The starting design was an antibody Fv set against a phosphotransferase from Desulfovibrionaceae, whose sequence here may represent a single domain.

Target: MATLDEKIAELNRKYAAALGGRVAEIEAHLKAYESGGTANDLEKLYKAAHAVAGSARTFGLPEVTLKAKELELAARDYSDTKILHEKLSALKDCISS

Starting design: VH: EVQLVQSGAEVKKPGSSVKVSCKASGGTFRRYFISWVRQAPGQGLEWMGVIYPFNGRLNYAQKFQGRVTITADESTSTAYMELSSLRSEDTAVYYCARLDVRFSGGGGGGYWGQGTLVTVSS VL: NFMLTQPHSVSESPGKTVTISCTRSSGDQKLPNAQWYQQRPGSAPTTVIYDDSKRPSGVPDRFSGSIDSSSNSASLTISGLKTEDEADYYCQSIVYAKLIMVFGGGTKLTVL

Predicted structure:
């Protein structure tokens, strides 16, 4: 019989494992945006960063929440792609152990 | 209704500068890309540059780099384009336009100012 | 950067249909979007198509736009041609990542 603490720890491990895939999706959208230049690719990046910020807050990951939110806002504001890369790098750094 | 109203026609001498204004009404000025486009007599449309007033993001066409300055004043909802070191081939109608697709809305496309004729002659 | 190539002129009779093409020049990248502007002599351009295929309010539904990924081109189609459609037509595209706007050379439509 798993305790409440053990169930919470399992959920956190599952989220951490999925987070790398979510960030890889964000990176793919940024690369597509740079190569194709479409507003749709930027919107996908924005939405994916928004989703990461929301879920990271729920799982109690304040640095991930902050960096994902900064990336989300940079996308919303049509920031230069250099800034988008800086915010993405900061997000990637905080999810690396 | 969105309107872009430009300053009046100008006659300039070679080597001088011109500054054209573009006042926006109806809608949120801050969140629209404002482009400047010129058209020499009998010629096509030539893009000069763009500004995003929200964050000041700016880009110039390479041909005009170093001679053109584009600015925006949010308090008056006015964009400006200044072209320096004028030559006779800069004689054209200069337009401001909101050409971005994301902020055009369901019933609106991009919007164009009426144009400003700048004549450069000795 | 890239170029947008349009036919220099097209002509067709009233009541007929014309299609004006706009092709992105060489390169590996797709045409990201297309806008179309109508310019009558002595007047500022006005938008007839934005975001590939959308019409601004007040533009008749006989104006339509599309993008063809396989040919890397956009098309403006005007059906039921009227003499008032005689104008220059420009395609345009935006590369948001680089904040670059590209215009085609323009097409003179003559309605005979």
């Amino acid at each position: 019989m798993a305790t409440l603490d053990e169930k919470i720890a399992e959920l956190n491990r599952k989220y951490a494992a999925a987070l790398g895939g979510r960030v890889a999706e964000i990176e793919a959208h940024l690369k597509a945006y740079e190569s194709g230049g479409t507003a749709n690719d930027l919107e996908k990046l924005y939405k994916a960063a928004h989703a990461v910020a929301g879920s990271a807050r729920t799982f109690g990951l304040p640095e991930v929440t902050l960096k994902a939110k900064e990336l989300e806002l940079a996308a919303r504001d049509y920031s230069d792609t250099k800034i988008l890369h800086e915010k993405l790098s900061a997000l990637k750094d905080c999810i690396s152990s | 209704e969105v309107q872009l109203v430009q300053s009046g026609a100008e006659v300039k001498k070679p080597g001088s500068s011109v500054k054209v204004s573009c006042k926006a009404s109806g809608g949120t000025f801050r969140r629209y890309f404002i482009s400047w486009v010129r058209q020499a007599p009998g010629q096509g449309l030539e893009w000069m540059g763009v500004i995003y007033p929200f964050n000041g993001r700016l880009n110039y066409a390479q041909k005009f780099q170093g001679r053109v300055t584009i600015t925006a004043d949010e308090s008056t909802s006015t964009a400006y384009m200044e072209l320096s070191s004028l030559r006779s081939e800069d004689t054209a109608v200069y337009y401001c336009a909101r050409l971005d697709v994301r902020f055009s809305g369901g019933g609106g496309g991009g919007y164009w100012g009426q144009g400003t004729l700048v004549t450069v002659s000795s | 950067n890239f170029m947008l190539t349009q036919p220099h002129s097209v002509s067709e009779s009233p009541g007929k249909t014309v299609t004006i093409s706009c092709t992105r020049s060489s390169g590996d990248q797709k045409l990201p979007n297309a806008q179309w502007y109508q310019q009558r002599p002595g007047s500022a351009p006005t938008t007839v198509i934005y975001d590939d295929s959308k019409r601004p309010s007040g533009v008749p539904d006989r104006f339509s736009g599309s993008i063809d990924s396989s040919s890397n081109s956009a098309s403006l189609t005007i059906s039921g041609l009227k003499t008032e459609d005689e104008a220059d037509y420009y395609c345009q595209s935006i590369v948001y990542a680089k904040l670059i706007m590209v215009f085609g050379g323009g097409t003179k439509l003559t309605v005979l």

The binder's heavy chain (HC) gathered around target Tyr78, in a loop at the end of a helix. HC Phe33, Tyr52, Arg102 and Phe103 packed against that tyrosine, while HC Asn55 and Arg57 hydrogen-bonded to the backbone of target Asp77 and Tyr78, respectively. The light chain (LC) covered the target's stretch from Tyr33 to Ala39, with LC Tyr96 also reaching Tyr78.

Numbering is sequential along each chain, and residues without an HC or LC label belong to the target. Each mutant was compared with the template, the best design up to that point. All structures and effects on binding came from computation, not experiment.

## HC F33I + R57I

Predicted binding was sharply reduced by HC F33I + R57I. In the template, HC Phe33 lay against Tyr78, while HC Arg57 bonded to that residue's backbone and rested on Ser79 and Asp80. The mutant could not be placed reliably, and the two effects could not be separated.

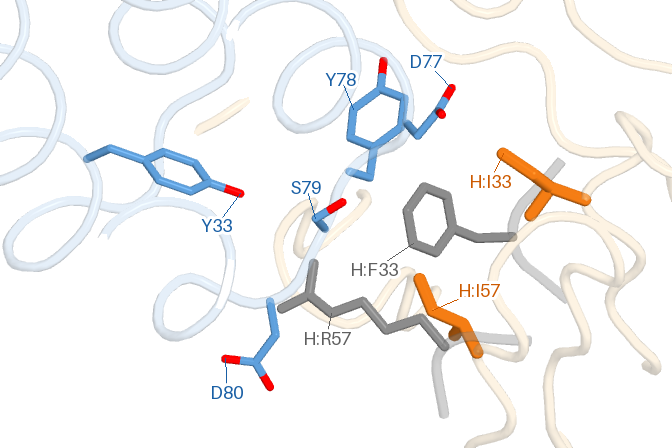
HC F33I + R57I near target Asp77 to Asp80, with old side chains in gray, new ones in orange and target residues in blue. These views use one predicted model apiece and draw its polar contacts as dashes; the text counts only contacts that most of the models share.

## HC N55L

HC N55L made a poorer predicted binder. Leucine cannot reproduce the side-chain hydrogen bond from this CDR-H2 asparagine to the Asp77 backbone. That was a plausible cause, though no dependable pose emerged to confirm it.

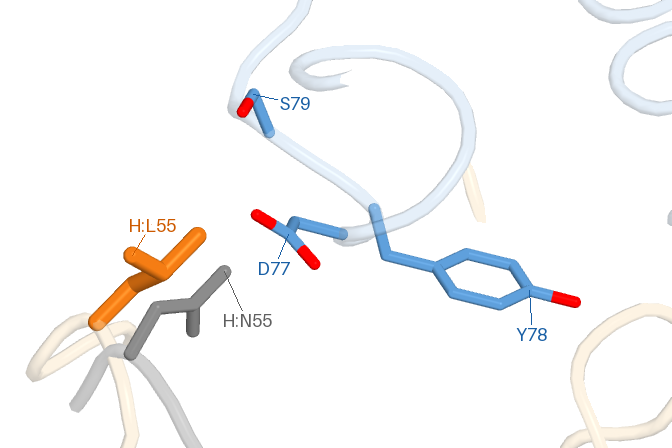
HC N55L beside target Asp77, Tyr78 and Ser79.

## HC F103R + LC A97Y

The pair HC F103R + LC A97Y came out far behind in the prediction. HC Phe103 had touched Tyr78, and LC Ala97 had sat against Tyr33, bonding to it through its own backbone. Added charge or bulk may have interfered, but the mutant's position was too uncertain to tell.

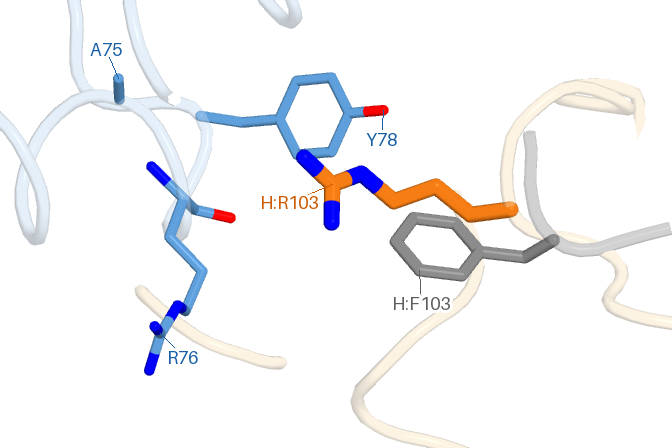
HC F103R laid onto the template's pose, near target Ala75, Arg76 and Tyr78.

## HC N55I

HC N55I was predicted to be strongly deleterious. Like leucine, isoleucine removed the amide that bonded to the Asp77 backbone and left no trustworthy pose. Its branching close to the main chain may also have strained the loop.

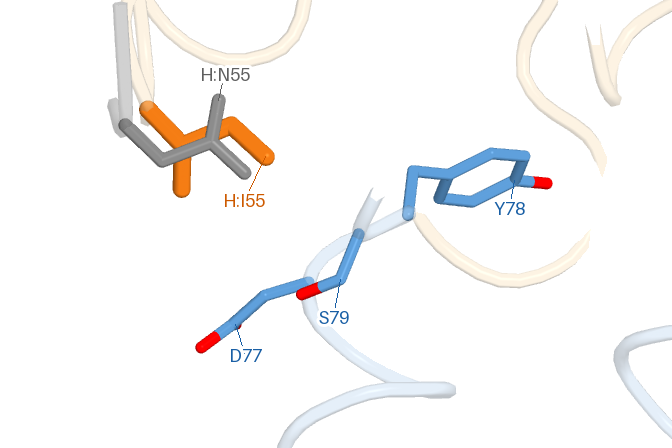
HC N55I with target Asp77, Tyr78 and Ser79.

## HC R57L

On its own, HC R57L was expected to hurt badly. Arginine had offered the Tyr78 backbone a hydrogen bond while lying along Ser79 and Asp80. The modelled complex was uncertain, but leucine lacks both the reach and the polar tip for that arrangement.

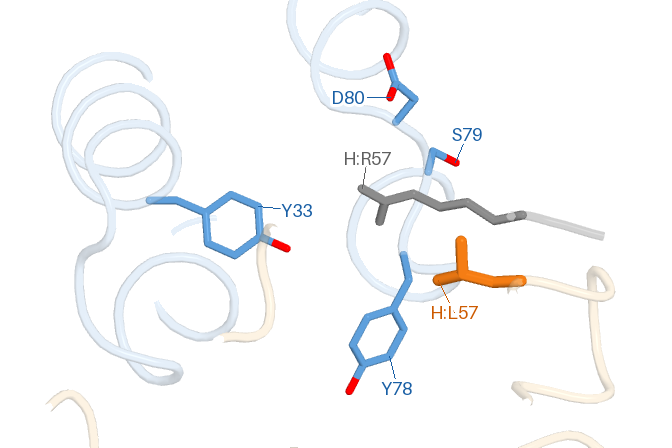
HC R57L near target Tyr78, Ser79 and Asp80.

## HC Y52F + R102Y

HC Y52F + R102Y gave a much poorer predicted binder. Both original residues had packed against Tyr78, and HC Arg102 had also hydrogen-bonded to it and touched Ala39. Without a reliable pose or single mutants, neither the missing hydroxyl nor the new ring could be blamed.

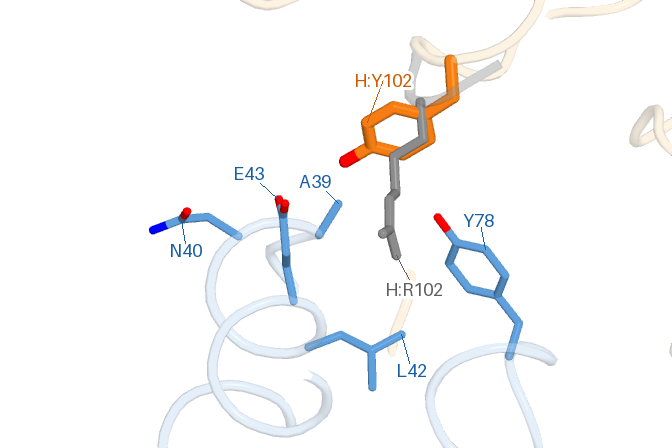
HC R102Y laid onto the template's pose, near target Ala39, Glu43 and Tyr78.

## LC Q29S + V95N

Predicted binding was greatly improved by LC Q29S + V95N, which became the template. In CDR-L1, serine kept glutamine's hydrogen bond to the Ser35 backbone but gave up the packing there. In CDR-L3, valine had grazed Gly37, and asparagine brushed both Gly36 and Gly37. Small polar side chains may suit this glycine-rich turn, but such modest changes did not explain the size of the gain or show which substitution supplied it.

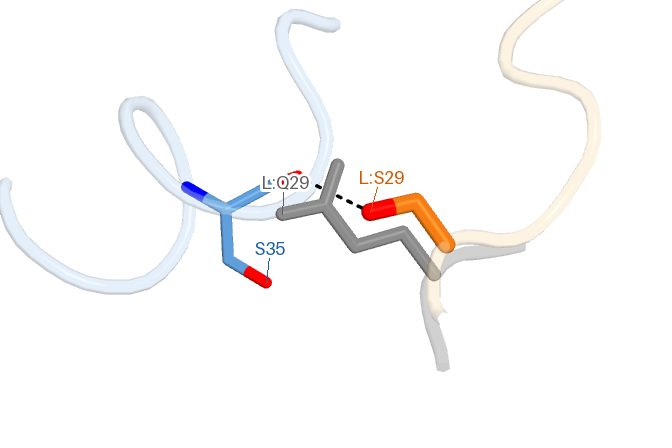
LC Q29S beside target Ser35.

## LC Y96R

LC Y96R fell far behind in the prediction. Arginine retained the backbone-to-backbone bond with Gly37 and the contact with Ala39, but lost the tyrosine's packing against Tyr33 and Tyr78. The backbone bonds from LC positions 96 and 97 to Tyr33 also disappeared, suggesting that the ring helped seat the loop.

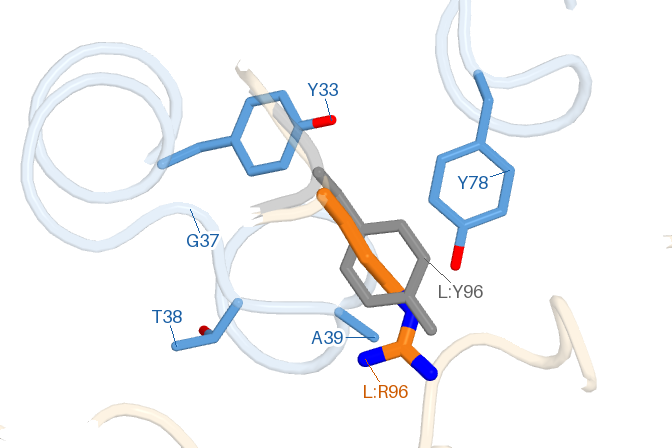
LC Y96R among target Tyr33, Gly37, Ala39 and Tyr78.

## HC F33P

With HC F33P, predicted binding was heavily reduced. Phenylalanine had pressed on Tyr78, whereas proline made no lasting contact and the binder shifted. The HC Arg31 salt bridge and HC Asn55 hydrogen bond to Asp77 were lost, as was HC Val101's packing on Tyr78. The ring probably helped hold the whole pose.

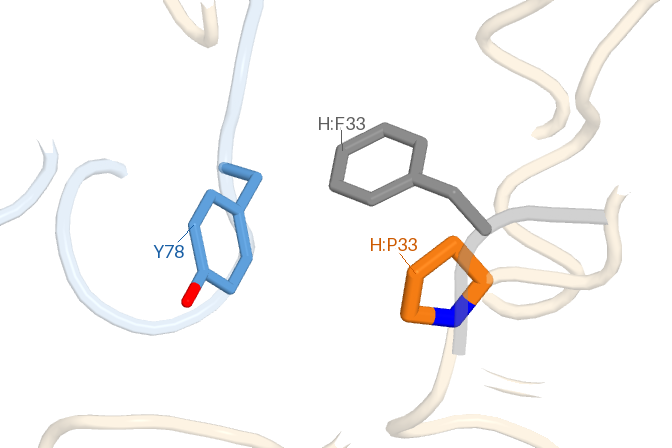
HC F33P next to target Tyr78.

## HC F103P

HC F103P was a better predicted binder and was carried forward. In the current template, this CDR-H3 phenylalanine lay against Leu42, Glu43, Tyr46, Arg76 and Tyr78. Proline had no consistent contact, and HC Val101 also left Tyr78. However, a close approach between the positive charges of HC Arg31 and target Arg76 vanished. That relief, or a stiffer loop, may have outweighed the lost packing.

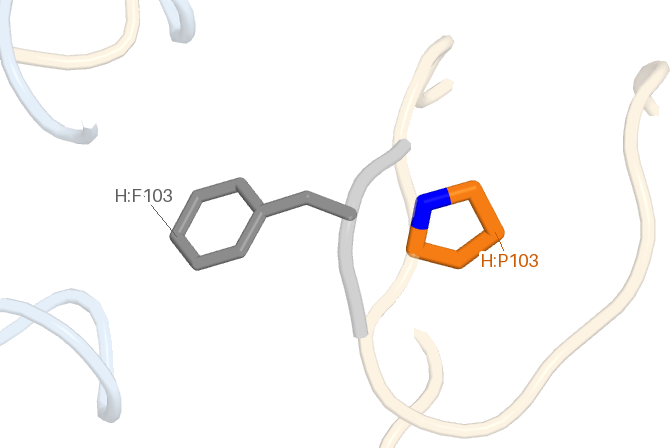
HC F103P with the old binder laid onto the new pose and no target residue close enough to draw.

## LC Y96R with HC Pro103

Repeated on the updated template, LC Y96R was predicted to be deleterious. This time arginine preserved the backbone bonds to Tyr33 and Gly37 and packed against Ala39 and Tyr78, perhaps explaining the smaller penalty. Packing on Tyr33 was again missing. Elsewhere, HC Val101 met Tyr78 and HC Pro103 met Leu42, but HC Arg31 moved back near Arg76.

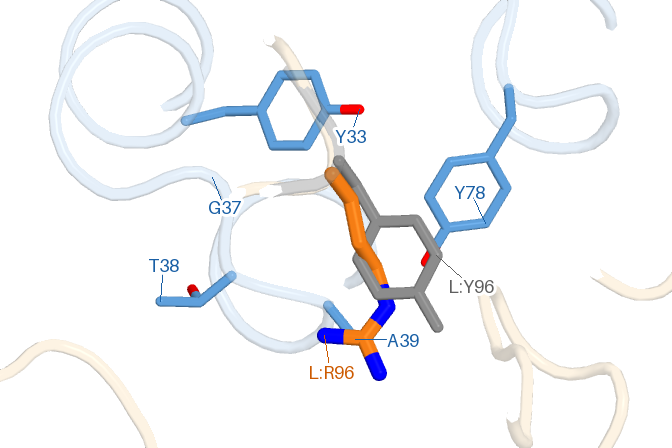
LC Y96R with target Tyr33, Gly37, Ala39 and Tyr78.

## HC R57Y

HC R57Y came out well behind in the prediction, with no convincing pose. A rigid ring was presumably a poor stand-in for the flexible arginine that followed the loop from Tyr78 to Asp80.

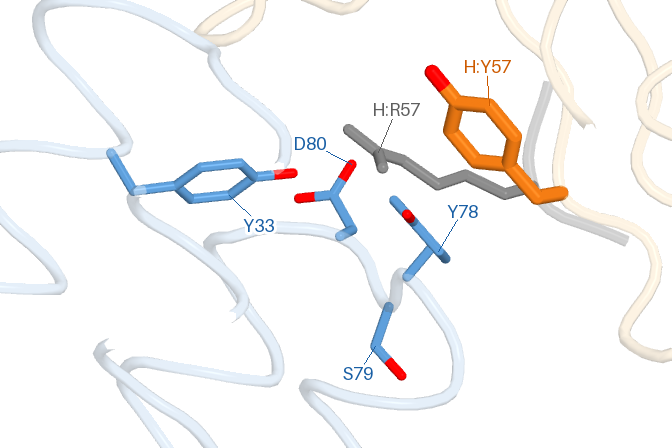
HC R57Y laid onto the template's pose, near target Tyr78, Ser79 and Asp80.

## LC I94L + N95Q

Together, LC I94L + N95Q were expected to hurt considerably. Leucine skimmed Gly37 just as isoleucine had, while glutamine turned asparagine's light touch on Gly36 and Gly37 into closer packing. Crowding of the turn or a reshaped CDR-L3 was possible, but the contacts gave no clear explanation.

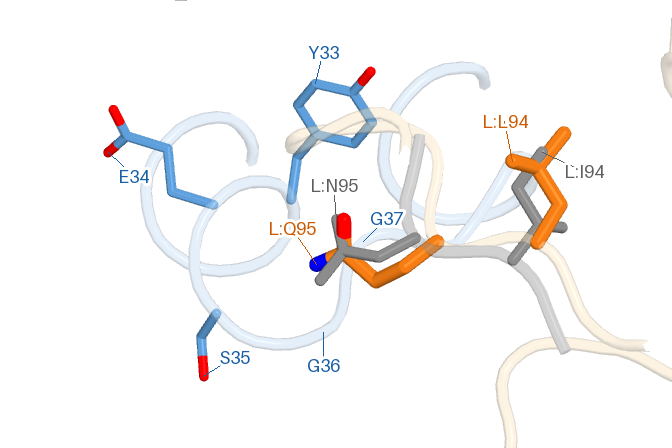
LC I94L + N95Q along target Tyr33 to Gly37.

## HC F54L

HC F54L was predicted to be beneficial and joined the template. Both phenylalanine and leucine packed against Asp77. A smaller aliphatic group may sit more comfortably beside a carboxylate than an aromatic ring does, although the contacts themselves showed no difference.

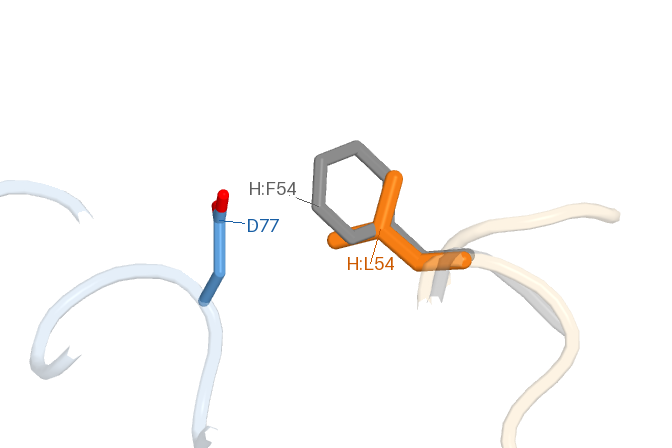
HC F54L beside target Asp77.

## HC R57Q + LC N95S

Combining HC R57Q + LC N95S greatly reduced predicted binding. Glutamine maintained the bond to the Tyr78 backbone but lost arginine's packing on Ser79 and Asp80. Serine still brushed Gly36 but no longer reached Gly37. Either loss could have contributed.

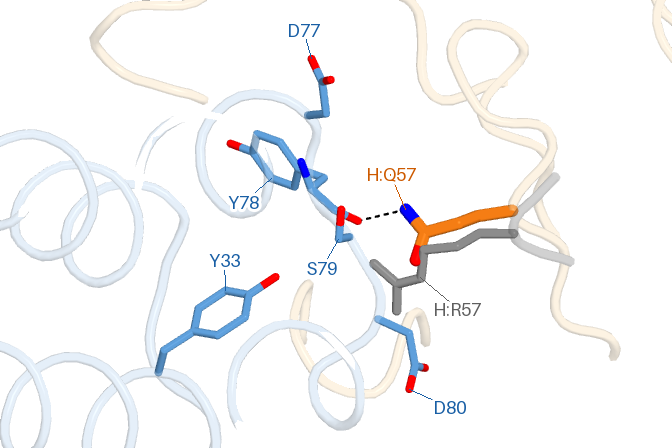
HC R57Q near target Asp77 to Asp80.

## HC R57H + LC N33D

HC R57H + LC N33D produced a far poorer predicted binder. Histidine is shorter than the arginine that spanned Tyr78 to Asp80, and aspartate put a charge where LC Asn33 had lightly touched Thr38, Ala39 and Asn40. No reliable pose was available to distinguish these possible causes.

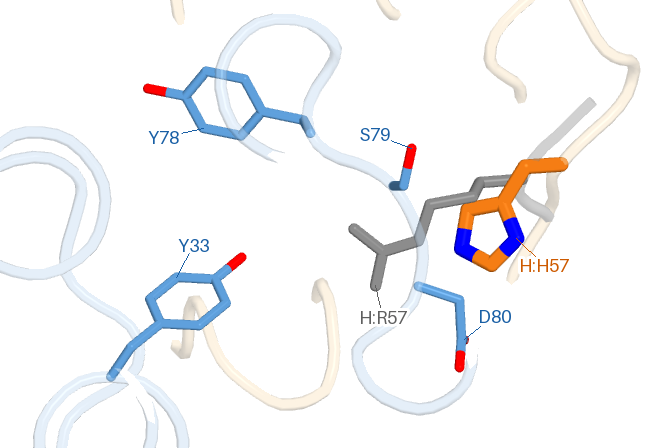
HC R57H laid onto the template's pose, beside target Tyr78, Ser79 and Asp80.

## HC R57K

HC R57K was predicted to be highly deleterious. Lysine kept the positive charge and the bond to the Tyr78 backbone, but not the packing on Ser79 and Asp80. Elsewhere, HC Ser104 gained a hydrogen bond to Glu43, and HC Arg31 approached the like-charged Arg76. Charge and hydrogen bonding apparently fell short without arginine's broad, flat tip.

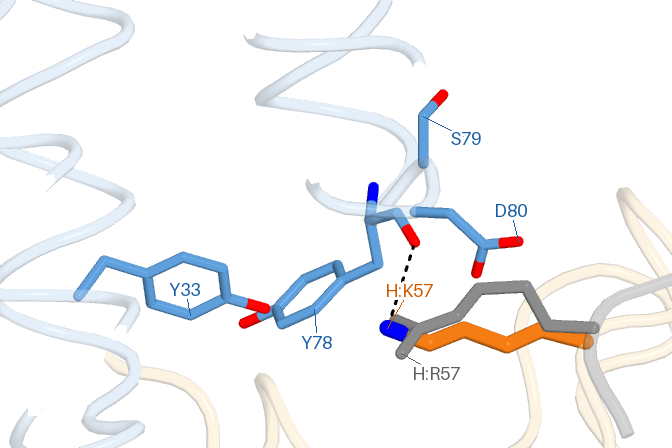
HC R57K with target Tyr78, Ser79 and Asp80.

## What the target wants

The best design combined HC F54L + F103P with LC Q29S + V95N. It was a far better predicted binder than the start, with a confidently modelled interface.

Final design: VH: EVQLVQSGAEVKKPGSSVKVSCKASGGTFRRYFISWVRQAPGQGLEWMGVIYPLNGRLNYAQKFQGRVTITADESTSTAYMELSSLRSEDTAVYYCARLDVRPSGGGGGGYWGQGTLVTVSS VL: NFMLTQPHSVSESPGKTVTISCTRSSGDSKLPNAQWYQQRPGSAPTTVIYDDSKRPSGVPDRFSGSIDSSSNSASLTISGLKTEDEADYYCQSINYAKLIMVFGGGTKLTVL

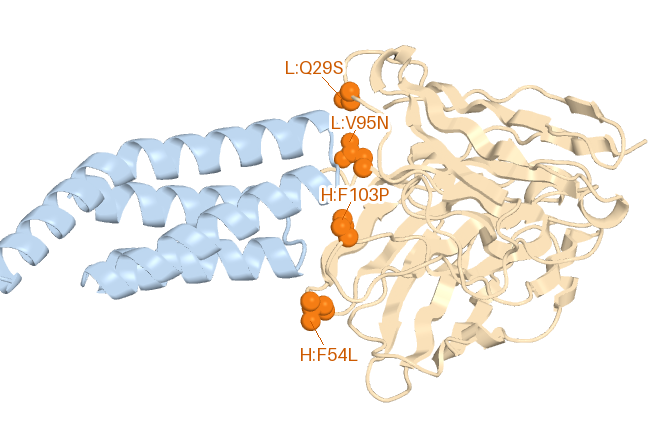
The final complex, with the target in pale blue, the binder in pale orange and side chains that differ from the start as orange spheres.

The predictions favored a binder that surrounded Tyr78 and hydrogen-bonded to the nearby backbone. HC Phe33, Tyr52 and Arg102 packed on that tyrosine, and the ring of LC Tyr96 bridged it to Tyr33 and Ala39. The amide of HC Asn55 held the Asp77 backbone, while HC Arg57 combined a backbone bond with packing that no tested replacement was seen to match. The main chain of LC Tyr96 and Ala97 secured Tyr33, and HC Ser104 bonded to Tyr46.

Around that core, the predictions preferred leucine at HC 54, proline at HC 103, and serine at LC 29 paired with asparagine at LC 95. They disfavored removing the rings at HC 33 and LC 96, putting aliphatic residues at HC 55, and replacing HC Arg57, even with lysine. At the edges of the site, more contact did not reliably mean better predicted binding.